# Substitutions in an antibody Fv modelled against a Marinimicrobia thioredoxin domain-containing protein

The target was a thioredoxin domain-containing protein from a Marinimicrobia bacterium.

Target sequence: MLQRKNESYTLRFVHRLWIFGFFFCFNCGGFELRLITVDELLREVRSYRGEKAVLVNIWATWCKPCVDEFPMIVNLENTEKDLKVIFVSADFIDNKKEVKKFLIQQNLKEDLFIKNQKDQKFIDGLHKDWTGALPFTILFGKTTGKVVDYWEGKRSKKEFLAAIRKTIK

Starting Fv, numbered sequentially along each chain: VH: QVQLVQSGAEVKKPGSSVKVSCKASGGSFKYNDNSWVRQAPGQGLEWMGSIDVYEGETNYAQKFQGRVTITADESTSTAYMELSSLRSEDTAVYYCARHEFFTPLHWGQGTLVTVSS VL: DIQMTQSPSSVSASVGDRVTITCRASQGIGNKLNWYQQKPGKAPKLLIYAAKGEISGVPSRFSGSGSGTDFTLTISSLQPEDFATYYCQQRKNGPTFGQGTKVEIK

Backbone model:
Amino acid sequence: MLQRKNESYTLRFVHRLWIFGFFFCFNCGGFELRLITVDELLREVRSYRGEKAVLVNIWATWCKPCVDEFPMIVNLENTEKDLKVIFVSADFIDNKKEVKKFLIQQNLKEDLFIKNQKDQKFIDGLHKDWTGALPFTILFGKTTGKVVDYWEGKRSKKEFLAAIRKTIK
Amino acid sequence: QVQLVQSGAEVKKPGSSVKVSCKASGGSFKYNDNSWVRQAPGQGLEWMGSIDVYEGETNYAQKFQGRVTITADESTSTAYMELSSLRSEDTAVYYCARHEFFTPLHWGQGTLVTVSS
Amino acid sequence: DIQMTQSPSSVSASVGDRVTITCRASQGIGNKLNWYQQKPGKAPKLLIYAAKGEISGVPSRFSGSGSGTDFTLTISSLQPEDFATYYCQQRKNGPTFGQGTKVEIK
């Protein structure tokens, strides 16, 4: 009993304490809002070429239609296996506490971004036809990694799914 | 929370200058524009100019070109608007605003400047 | 310079009324238009950005429409706290304001 089960319990207890302590540290230290420029964002997008289509959503906590559509978009990543969703906050950097709070409420833990670049450079670098209005959604094809579709403003789940179908190619 | 606190009311003589401060609290000042808008008694809003705090670039309304200077001090998170060669028609409440994504979401409480002899 | 003309200059209305304020730009500005509410002795408050963009915390009775040169702010059911002066502002070039529309009781 002691040699096998006590070693197993001791090992599990030591591993659980180490994992439990590491789990707390990991959870506390793992949630970080990453600063991003448009060039860095496009590099993130390109890293999925050949593996997933990418939906990029630019939002802000003060943007009501952004906030309203956000949970639906989060669910699309969970149900559409060949889709990666990247959210980038356009909030003021010193509002990052409120951005983090919102993202935690959406059960997002990874790939949390906030824009770290002058607005006009970020807008022009992402798409020439973007006026800067929020929300802004832009889709990149799975195979090509190129822009397939983009729009300004809130859309329904049905409209999002219709646009996502274009990204297969 | 972002709050903008402006300097207190001032009474000035014609021909002098006024410098209004606008201190931001609650974080970084770095990537957001600061703009200035005034309102004469009983009148509408009038845009004066703005500063890109990161680049230090300014943009002024033509009416105020040559009389207005907008500056920012990142170390104190404070923007300044200086208006020179004051006239009686410069009597107004002066507001500062901070922008998120070209959107002036945050406004100071306003500073009354009275120009009289 | 882009001139912004608001209409009407004042509106006399009752609680519950639908109020419509228009703004016309002297040249095309796309969607680059903001709407503000200002109460006496207070700083302006942003209601609508980019012609139609809703702001979190602004009541849903406020809506914006239009593009190009013609824009509308609508208050669908006027509330006591909505008696104020409303301004449009273009954001395309040298941001200029409309002259304001005062919404008054009755």
């Amino acid at each position: 009993m002691l040699q096998r089960k006590n070693e197993s319990y001791t090992l599990r207890f030591v591993h659980r304490l180490w994992i439990f302590g590491f789990f707390f540290c990991f959870n506390c230290g793992g949630f970080e809002l990453r600063l991003i420029t448009v060039d860095e964002l496009l590099r993130e997008v390109r890293s999925y070429r050949g593996e997933k289509a990418v939906l990029v959503n630019i939002w802000a906590t003060w943007c009501k239609p952004c906030v309203d559509e956000f949970p639906m978009i989060v669910n699309l990543e969970n149900t559409e296996k060949d889709l990666k969703v990247i959210f980038v906050s356009a909030d003021f950097i010193d509002n990052k506490k409120e951005v983090k709070k919102f993202l935690i409420q959406q059960n997002l833990k990874e790939d949390l971004f906030i824009k770290n670049q002058k607005d006009q450079k970020f807008i022009d670098g992402l798409h020439k036809d973007w006026t800067g209005a929020l929300p802004f959604t832009i889709l990149f094809g799975k195979t090509t990694g190129k822009v397939v579709d983009y729009w300004e403003g809130k859309r329904s789940k049905k409209e999002f799914l219709a646009a996502i179908r274009k990204t297969i190619k | 929370q972002v709050q903008l606190v402006q300097s207190g009311a001032e009474v000035k003589k014609p021909g002098s200058s006024v410098k209004v401060s606008c201190k931001a609290s609650g974080g970084s000042f770095k990537y957001n524009d600061n703009s200035w808008v005034r309102q004469a008694p009983g009148q509408g809003l009038e845009w004066m100019g703005s500063i890109d705090v990161y680049e230090g670039e300014t943009n002024y309304a033509q009416k105020f070109q040559g009389r207005v200077t907008i500056t920012a001090d990142e170390s104190t998170s404070t923007a300044y608007m200086e208006l020179s060669s004051l006239r009686s028609e410069d009597t107004a409440v002066y507001y500062c605003a901070r922008h998120e994504f070209f959107t002036p979401l945050h406004w100071g409480q306003g500073t009354l400047v009275t120009v009289s002899s | 310079d882009i001139q912004m003309t608001q209409s009407p200059s004042s509106v006399s209305a009752s609680v519950g009324d639908r109020v419509t304020i228009t703004c016309r730009a002297s040249q095309g500005i796309g969607n680059k238009l903001n709407w503000y509410q200002q109460k006496p002795g207070k700083a302006p408050k942003l209601l609508i950005y980019a012609a139609k963009g809703e702001i979190s915390g602004v009541p849903s009775r406020f809506s914006g429409s239009g593009s190009g040169t013609d824009f509308t702010l609508t208050i669908s059911s006027l509330q006591p706290e909505d008696f104020a002066t409303y301004y449009c502002q273009q954001r395309k070039n040298g941001p200029t304001f409309g002259q304001g529309t005062k919404v008054e009781i009755k």

All structures were computed rather than measured, so every effect on binding should be read as a prediction.

## CDR-H3, CDR-H1 and neighbouring loops

The first candidate carried heavy-chain E100→S in CDR-H3. The glutamate had lain against target W62 and F92, hydrogen-bonding to W62 and the F92 backbone, close to the like charge of target D91. Relative to the starting design, predicted affinity was raised. Serine kept the F92 contact and hydrogen-bonded to target D119, and removing a negative charge from these acidic surroundings probably helped. This candidate became the current lead.

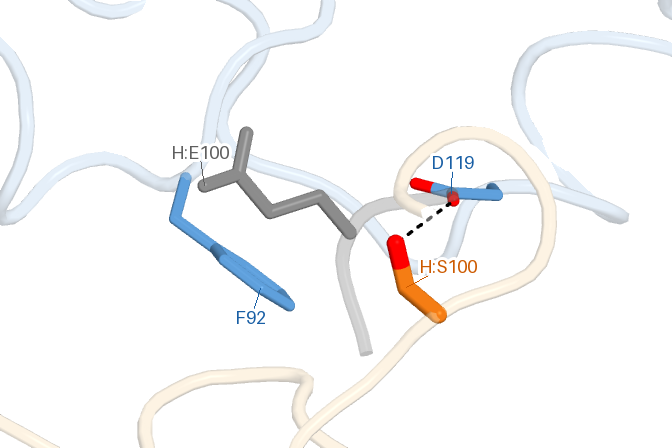
Heavy-chain E100→S beside target F92 and D119, with the old binder overlaid on the new pose, the old side chain gray, the new one orange and target residues blue. In every panel, a dashed line is a polar contact in that particular model; the discussion ignores those that don't recur across predictions.

Heavy-chain K30→H and F101→Y were combined with light-chain E54→M. K30 had no stable contact, F101 touched target D119, I123 and G132, and E54 met target K64 through packing and a backbone hydrogen bond. When these substitutions were introduced, predicted binding weakened. H30 stayed free, M54 kept the K64 contacts, and Y101 added a hydrogen bond to the target T131 backbone. Burying a hydroxyl or losing the acid beside K64 may have been costly, but neither was tested alone.

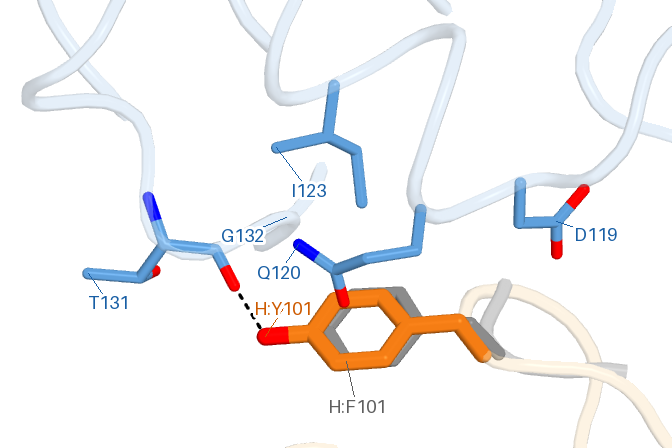
Heavy-chain F101→Y with target D119, Q120, I123, T131 and G132.

Heavy-chain N32→D altered a CDR-H1 residue that rested on target F92. The predicted outcome for engagement of the target was essentially no change, and the current lead was retained. Aspartate, similar in shape to asparagine, met F92 as before, suggesting that the contact did not depend on the amide.

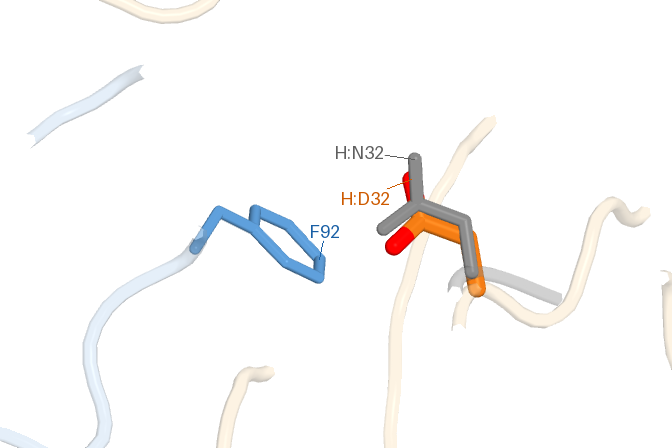
Heavy-chain N32→D beside target F92.

Heavy-chain K30→V and Y31→L were tested with light-chain I55→S. K30 lay free of the target, Y31 covered target N116, Q117 and K118, and I55 leaned on target W62. The candidate was classified as strongly affinity-reducing in the prediction. L31 no longer reached K118, V30 only brushed it, and S55 grazed W62 and K64. Reduced coverage of both patches plausibly outweighed new polar contacts elsewhere, including hydrogen bonds from heavy-chain G27 and S28 to target D94.

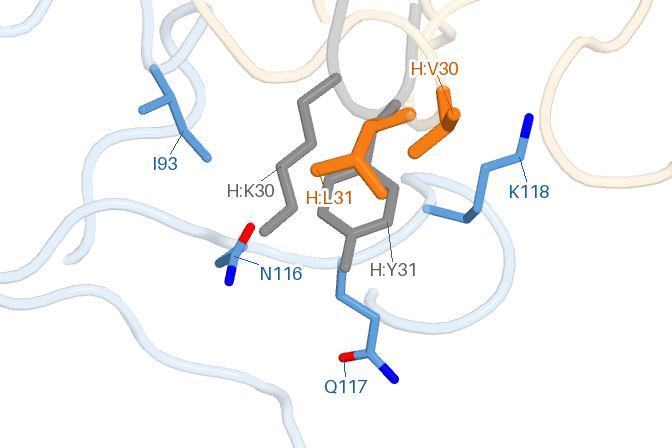
Heavy-chain Y31→L and K30→V with target I93, N116, Q117 and K118.

Heavy-chain N32→S returned to the asparagine lying against target F92. Relative to the current lead, computed affinity was neither appreciably raised nor lowered, and the substitution was not kept. Serine also reached F92. Together with the aspartate result, this suggested that various small polar side chains could serve here.

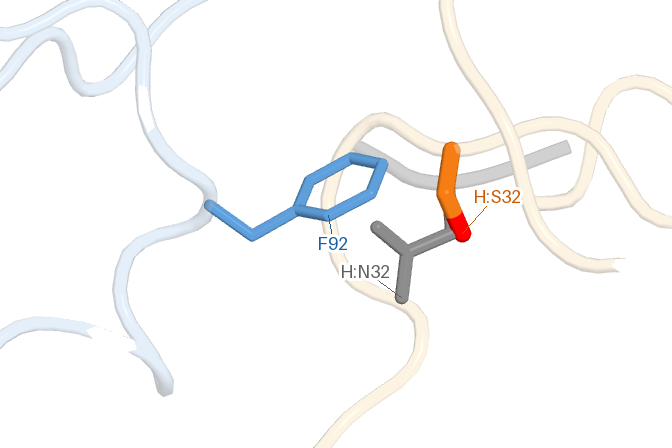
Heavy-chain N32→S beside target F92.

## CDR-H2 and the surface around target K118

Heavy-chain G27→P and D52→R were paired with light-chain N31→Q. G27 had grazed target D94, D52 formed a salt bridge with target K118, and N31 hydrogen-bonded to target T131. With these substitutions in place, modelled binding weakened. P27 pressed against D94, R52 lay against target Q120, and Q31 made no lasting contact, while heavy-chain E55 took over the K118 salt bridge. A constrained CDR-H1, a positive charge near K118 or the lost hydrogen bond could each have contributed.

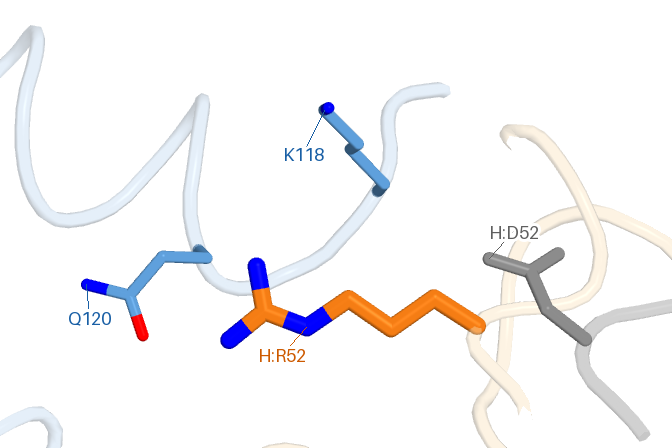
Heavy-chain D52→R with target K118 and Q120.

Heavy-chain D52→N, made alone, neutralized the salt-bridge partner of target K118. The outcome for target engagement was computed to be about the same, leaving the current lead in place. N52 still touched K118, and heavy-chain E55 again supplied the salt bridge. The neighbouring acid apparently made the charge at position 52 dispensable.

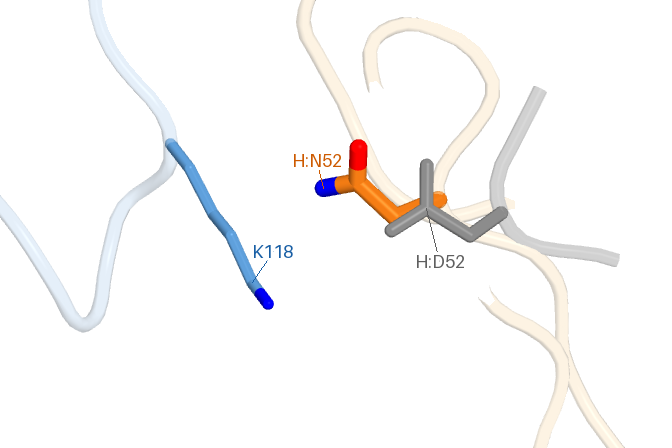
Heavy-chain D52→N beside target K118.

Heavy-chain D52→E, R98→Y and F101→H were introduced together. D52 had paired with target K118, R98 lay on target F92 and formed a salt bridge with D94, and F101 contacted target D119, I123 and G132. Prediction placed this candidate in the affinity-reducing class. E52 preserved its salt bridge, but Y98 offered D94 a hydrogen bond in place of a charge pair, and H101 retained only D119. Heavy-chain Y31 also lost target N116 and K118. Poorer nonpolar contact and the missing D94 salt bridge were likely, though unseparated, causes.

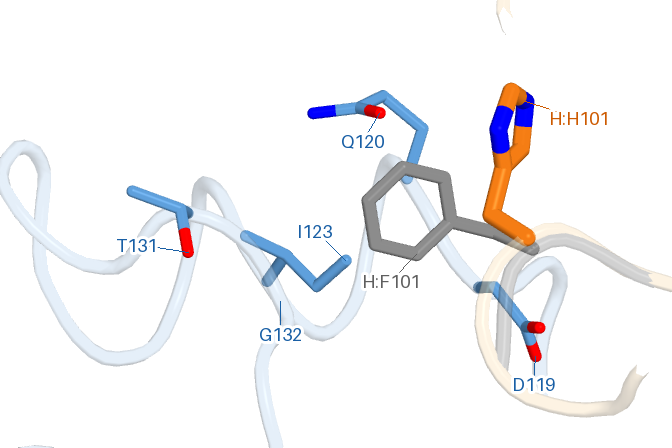
Heavy-chain F101→H with target D119, Q120, I123, T131 and G132.

## The loops bearing target W62, F92 and D94

Heavy-chain P104→K replaced a CDR-H3 proline that sat against target W62. Compared with the current lead, expected affinity was lowered. Lysine left W62 and made only glancing contact with target F92, which heavy-chain R98 no longer touched. Proline probably provided both a nonpolar surface for the tryptophan and a backbone constraint that positioned the rest of the loop.

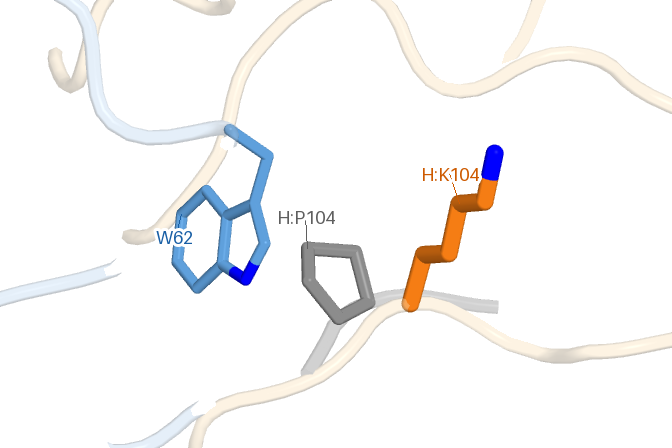
Heavy-chain P104→K beside target W62.

The next candidate combined heavy-chain S28→K, R98→M and S100→Y. S28 had skimmed target D94, R98 engaged target F92 and D94, and S100 touched F92 while hydrogen-bonding to target D119. When all were introduced, predicted binding weakened greatly. K28 reached target I93, but M98 lost the salt bridge and scarcely met F92, and Y100 kept F92 without the D119 bond. Heavy-chain Y31 also lost its hold on target N116 to K118. Crowding by tyrosine and loss of the arginine may both have unsettled the interface.

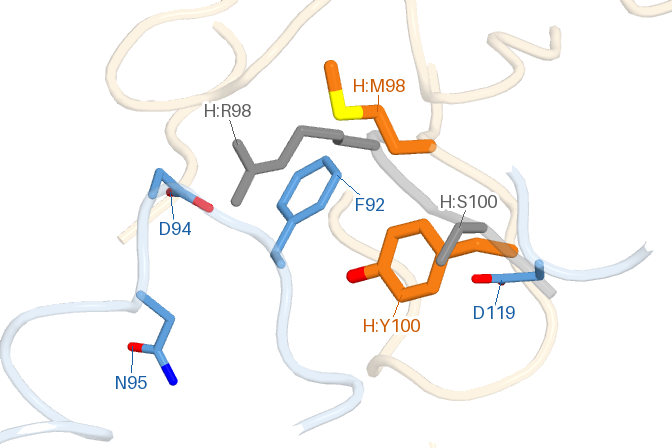
Heavy-chain S100→Y and R98→M with target F92, D94, N95 and D119.

Heavy-chain S28→N changed only the CDR-H1 serine that lightly touched target D94. The modelled effect on engagement was negligible, and the substitution was not carried forward. Asparagine contacted target I93 and hydrogen-bonded to N116. The new contacts brought no evident gain, perhaps because they merely replaced interactions with water.

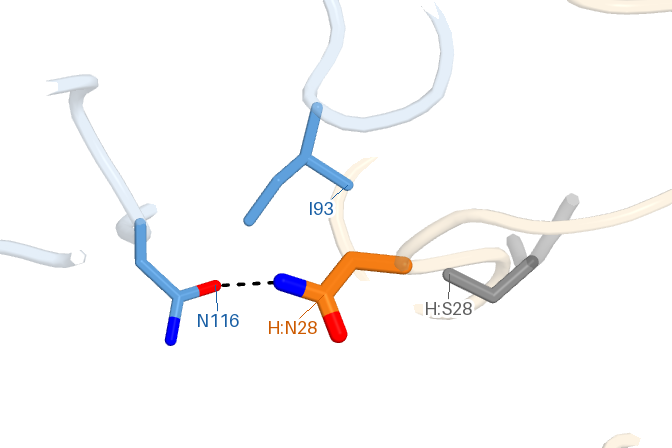
Heavy-chain S28→N with target I93 and N116, the old binder overlaid on the new pose.

Heavy-chain G27→Y put an aromatic ring where glycine had made marginal contact with target D94. Its predicted classification was strongly affinity-reducing. Tyrosine lay against D94, but heavy-chain Y31 lost target N116 and Q117. CDR-H1 may have needed the small size or backbone freedom of glycine to place Y31, an interpretation also compatible with the earlier proline-containing candidate.

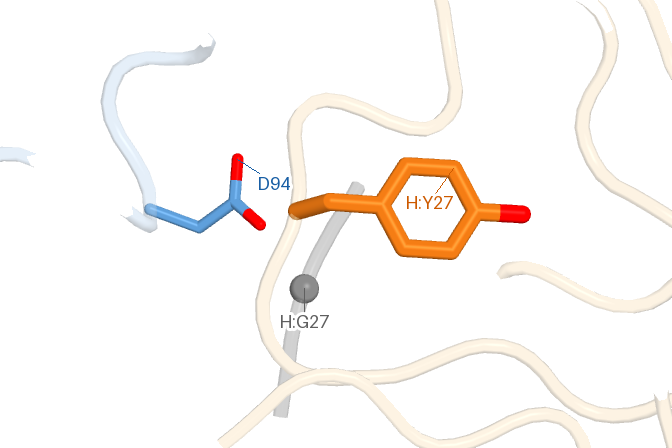
Heavy-chain G27→Y beside target D94, the old binder overlaid on the new pose.

## The CDR-H3 tip and surrounding positions

Heavy-chain F101→M replaced the ring that contacted target D119, I123 and G132, at a position whose backbone hydrogen-bonded to D119. Relative to the current lead, predicted affinity was raised. Methionine retained those interactions and also reached target W62, A90, W130 and L134, although heavy-chain F102 lost its own backbone bond to D119. A flexible, nonpolar chain probably fitted this largely hydrophobic pocket better than a rigid ring, consistent with the weaker predictions for the tyrosine and histidine combinations. This candidate became the current lead.

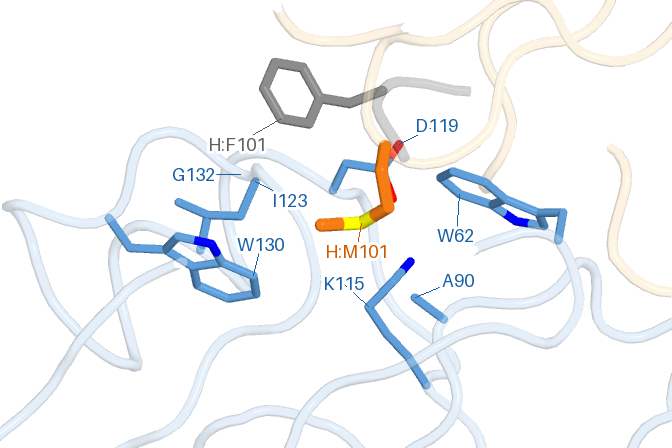
Heavy-chain F101→M with target W62, A90, K115, D119, I123, W130 and G132.

Heavy-chain H99→V and F102→H were then combined with light-chain E54→L. H99 had brushed target F92, F102 lay along the target helix at D119, Q120 and I123, and E54 contacted target K64. With this set introduced, modelled binding improved. V99 remained marginal, H102 traded packing for a hydrogen bond to Q120, and L54 kept both the packing and the backbone bond with K64. Heavy-chain T103 gained target W62 and light-chain N31 bonded to target E152, while M101 relinquished W62 and L134. A subtle reseating of the loops may have helped, but no substitution could be credited individually. The whole set entered the current lead.

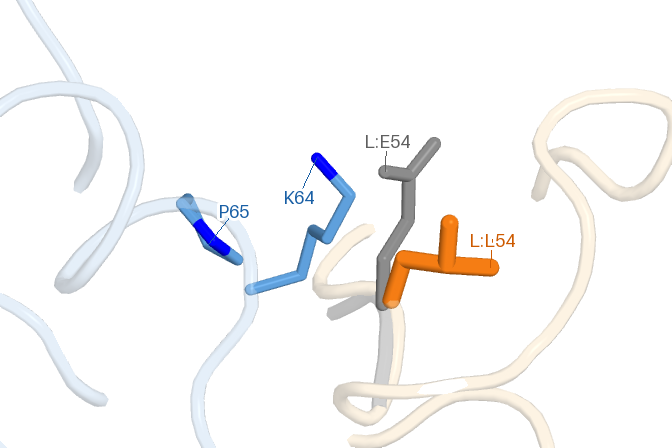
Light-chain E54→L with target K64 and P65.

Heavy-chain F29→I changed a CDR-H1 residue with no persistent target contact. The predicted outcome for engagement was effectively unchanged, and the current lead stood. Isoleucine likewise stayed clear of the target, so the exchange of hydrophobic residues probably left the binding surface undisturbed.

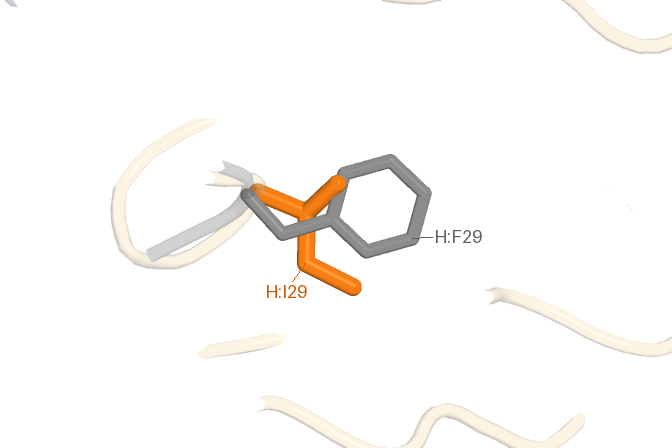
Heavy-chain F29→I, with no target residue near enough to be drawn.

## Interface preferences

The best design carried heavy-chain H99→V, E100→S, F101→M and F102→H with light-chain E54→L. It was predicted to bind far better than the starting Fv, and its interface was modelled with confidence.

Final Fv: VH: QVQLVQSGAEVKKPGSSVKVSCKASGGSFKYNDNSWVRQAPGQGLEWMGSIDVYEGETNYAQKFQGRVTITADESTSTAYMELSSLRSEDTAVYYCARVSMHTPLHWGQGTLVTVSS VL: DIQMTQSPSSVSASVGDRVTITCRASQGIGNKLNWYQQKPGKAPKLLIYAAKGLISGVPSRFSGSGSGTDFTLTISSLQPEDFATYYCQQRKNGPTFGQGTKVEIK

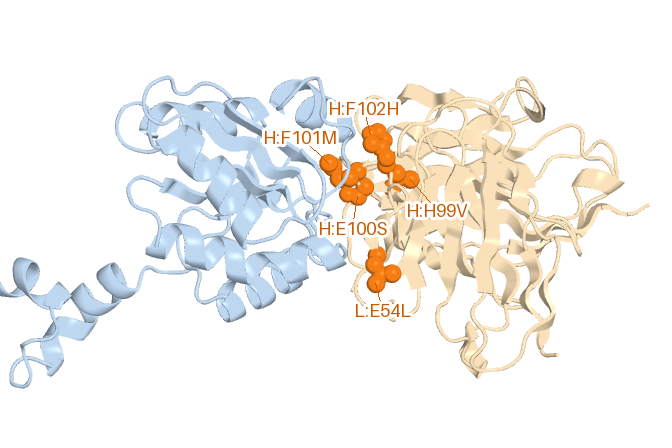
The final complex, with the target pale blue, the binder pale orange and side chains that differ from the start shown as orange spheres.

The predictions favored a CDR-H3 with a small, uncharged polar residue at heavy-chain position 100, beside target F92, and a flexible hydrophobic residue at 101, among target A90, I123, W130 and G132. Proline at 104 was preferred to lysine. Arginine at 98, spanning target F92 and D94, appeared worth keeping, although it was replaced only in combinations. Histidine at 102, bonded to target Q120, belonged to a favorable set.

Around this core, the models favored heavy-chain G27, Y31 against target N116 to K118, and an acid at heavy-chain 52 or 55 to pair with K118. Light-chain Y49, I55 and S56 lay against target W62, while light-chain 54 bonded to K64 through its backbone and needed no charge. Heavy-chain positions 28, 29 and 32 tolerated conservative substitutions.

The predictions argued against an acid near target D91, bulk at heavy-chain 27 and, less certainly, aromatic bulk at 100, polar rings at 101 or a shorter side chain at light-chain 55. Additional polar contacts were not sufficient: a salt bridge from heavy-chain D33 to target K118 appeared only in candidates predicted to bind more weakly.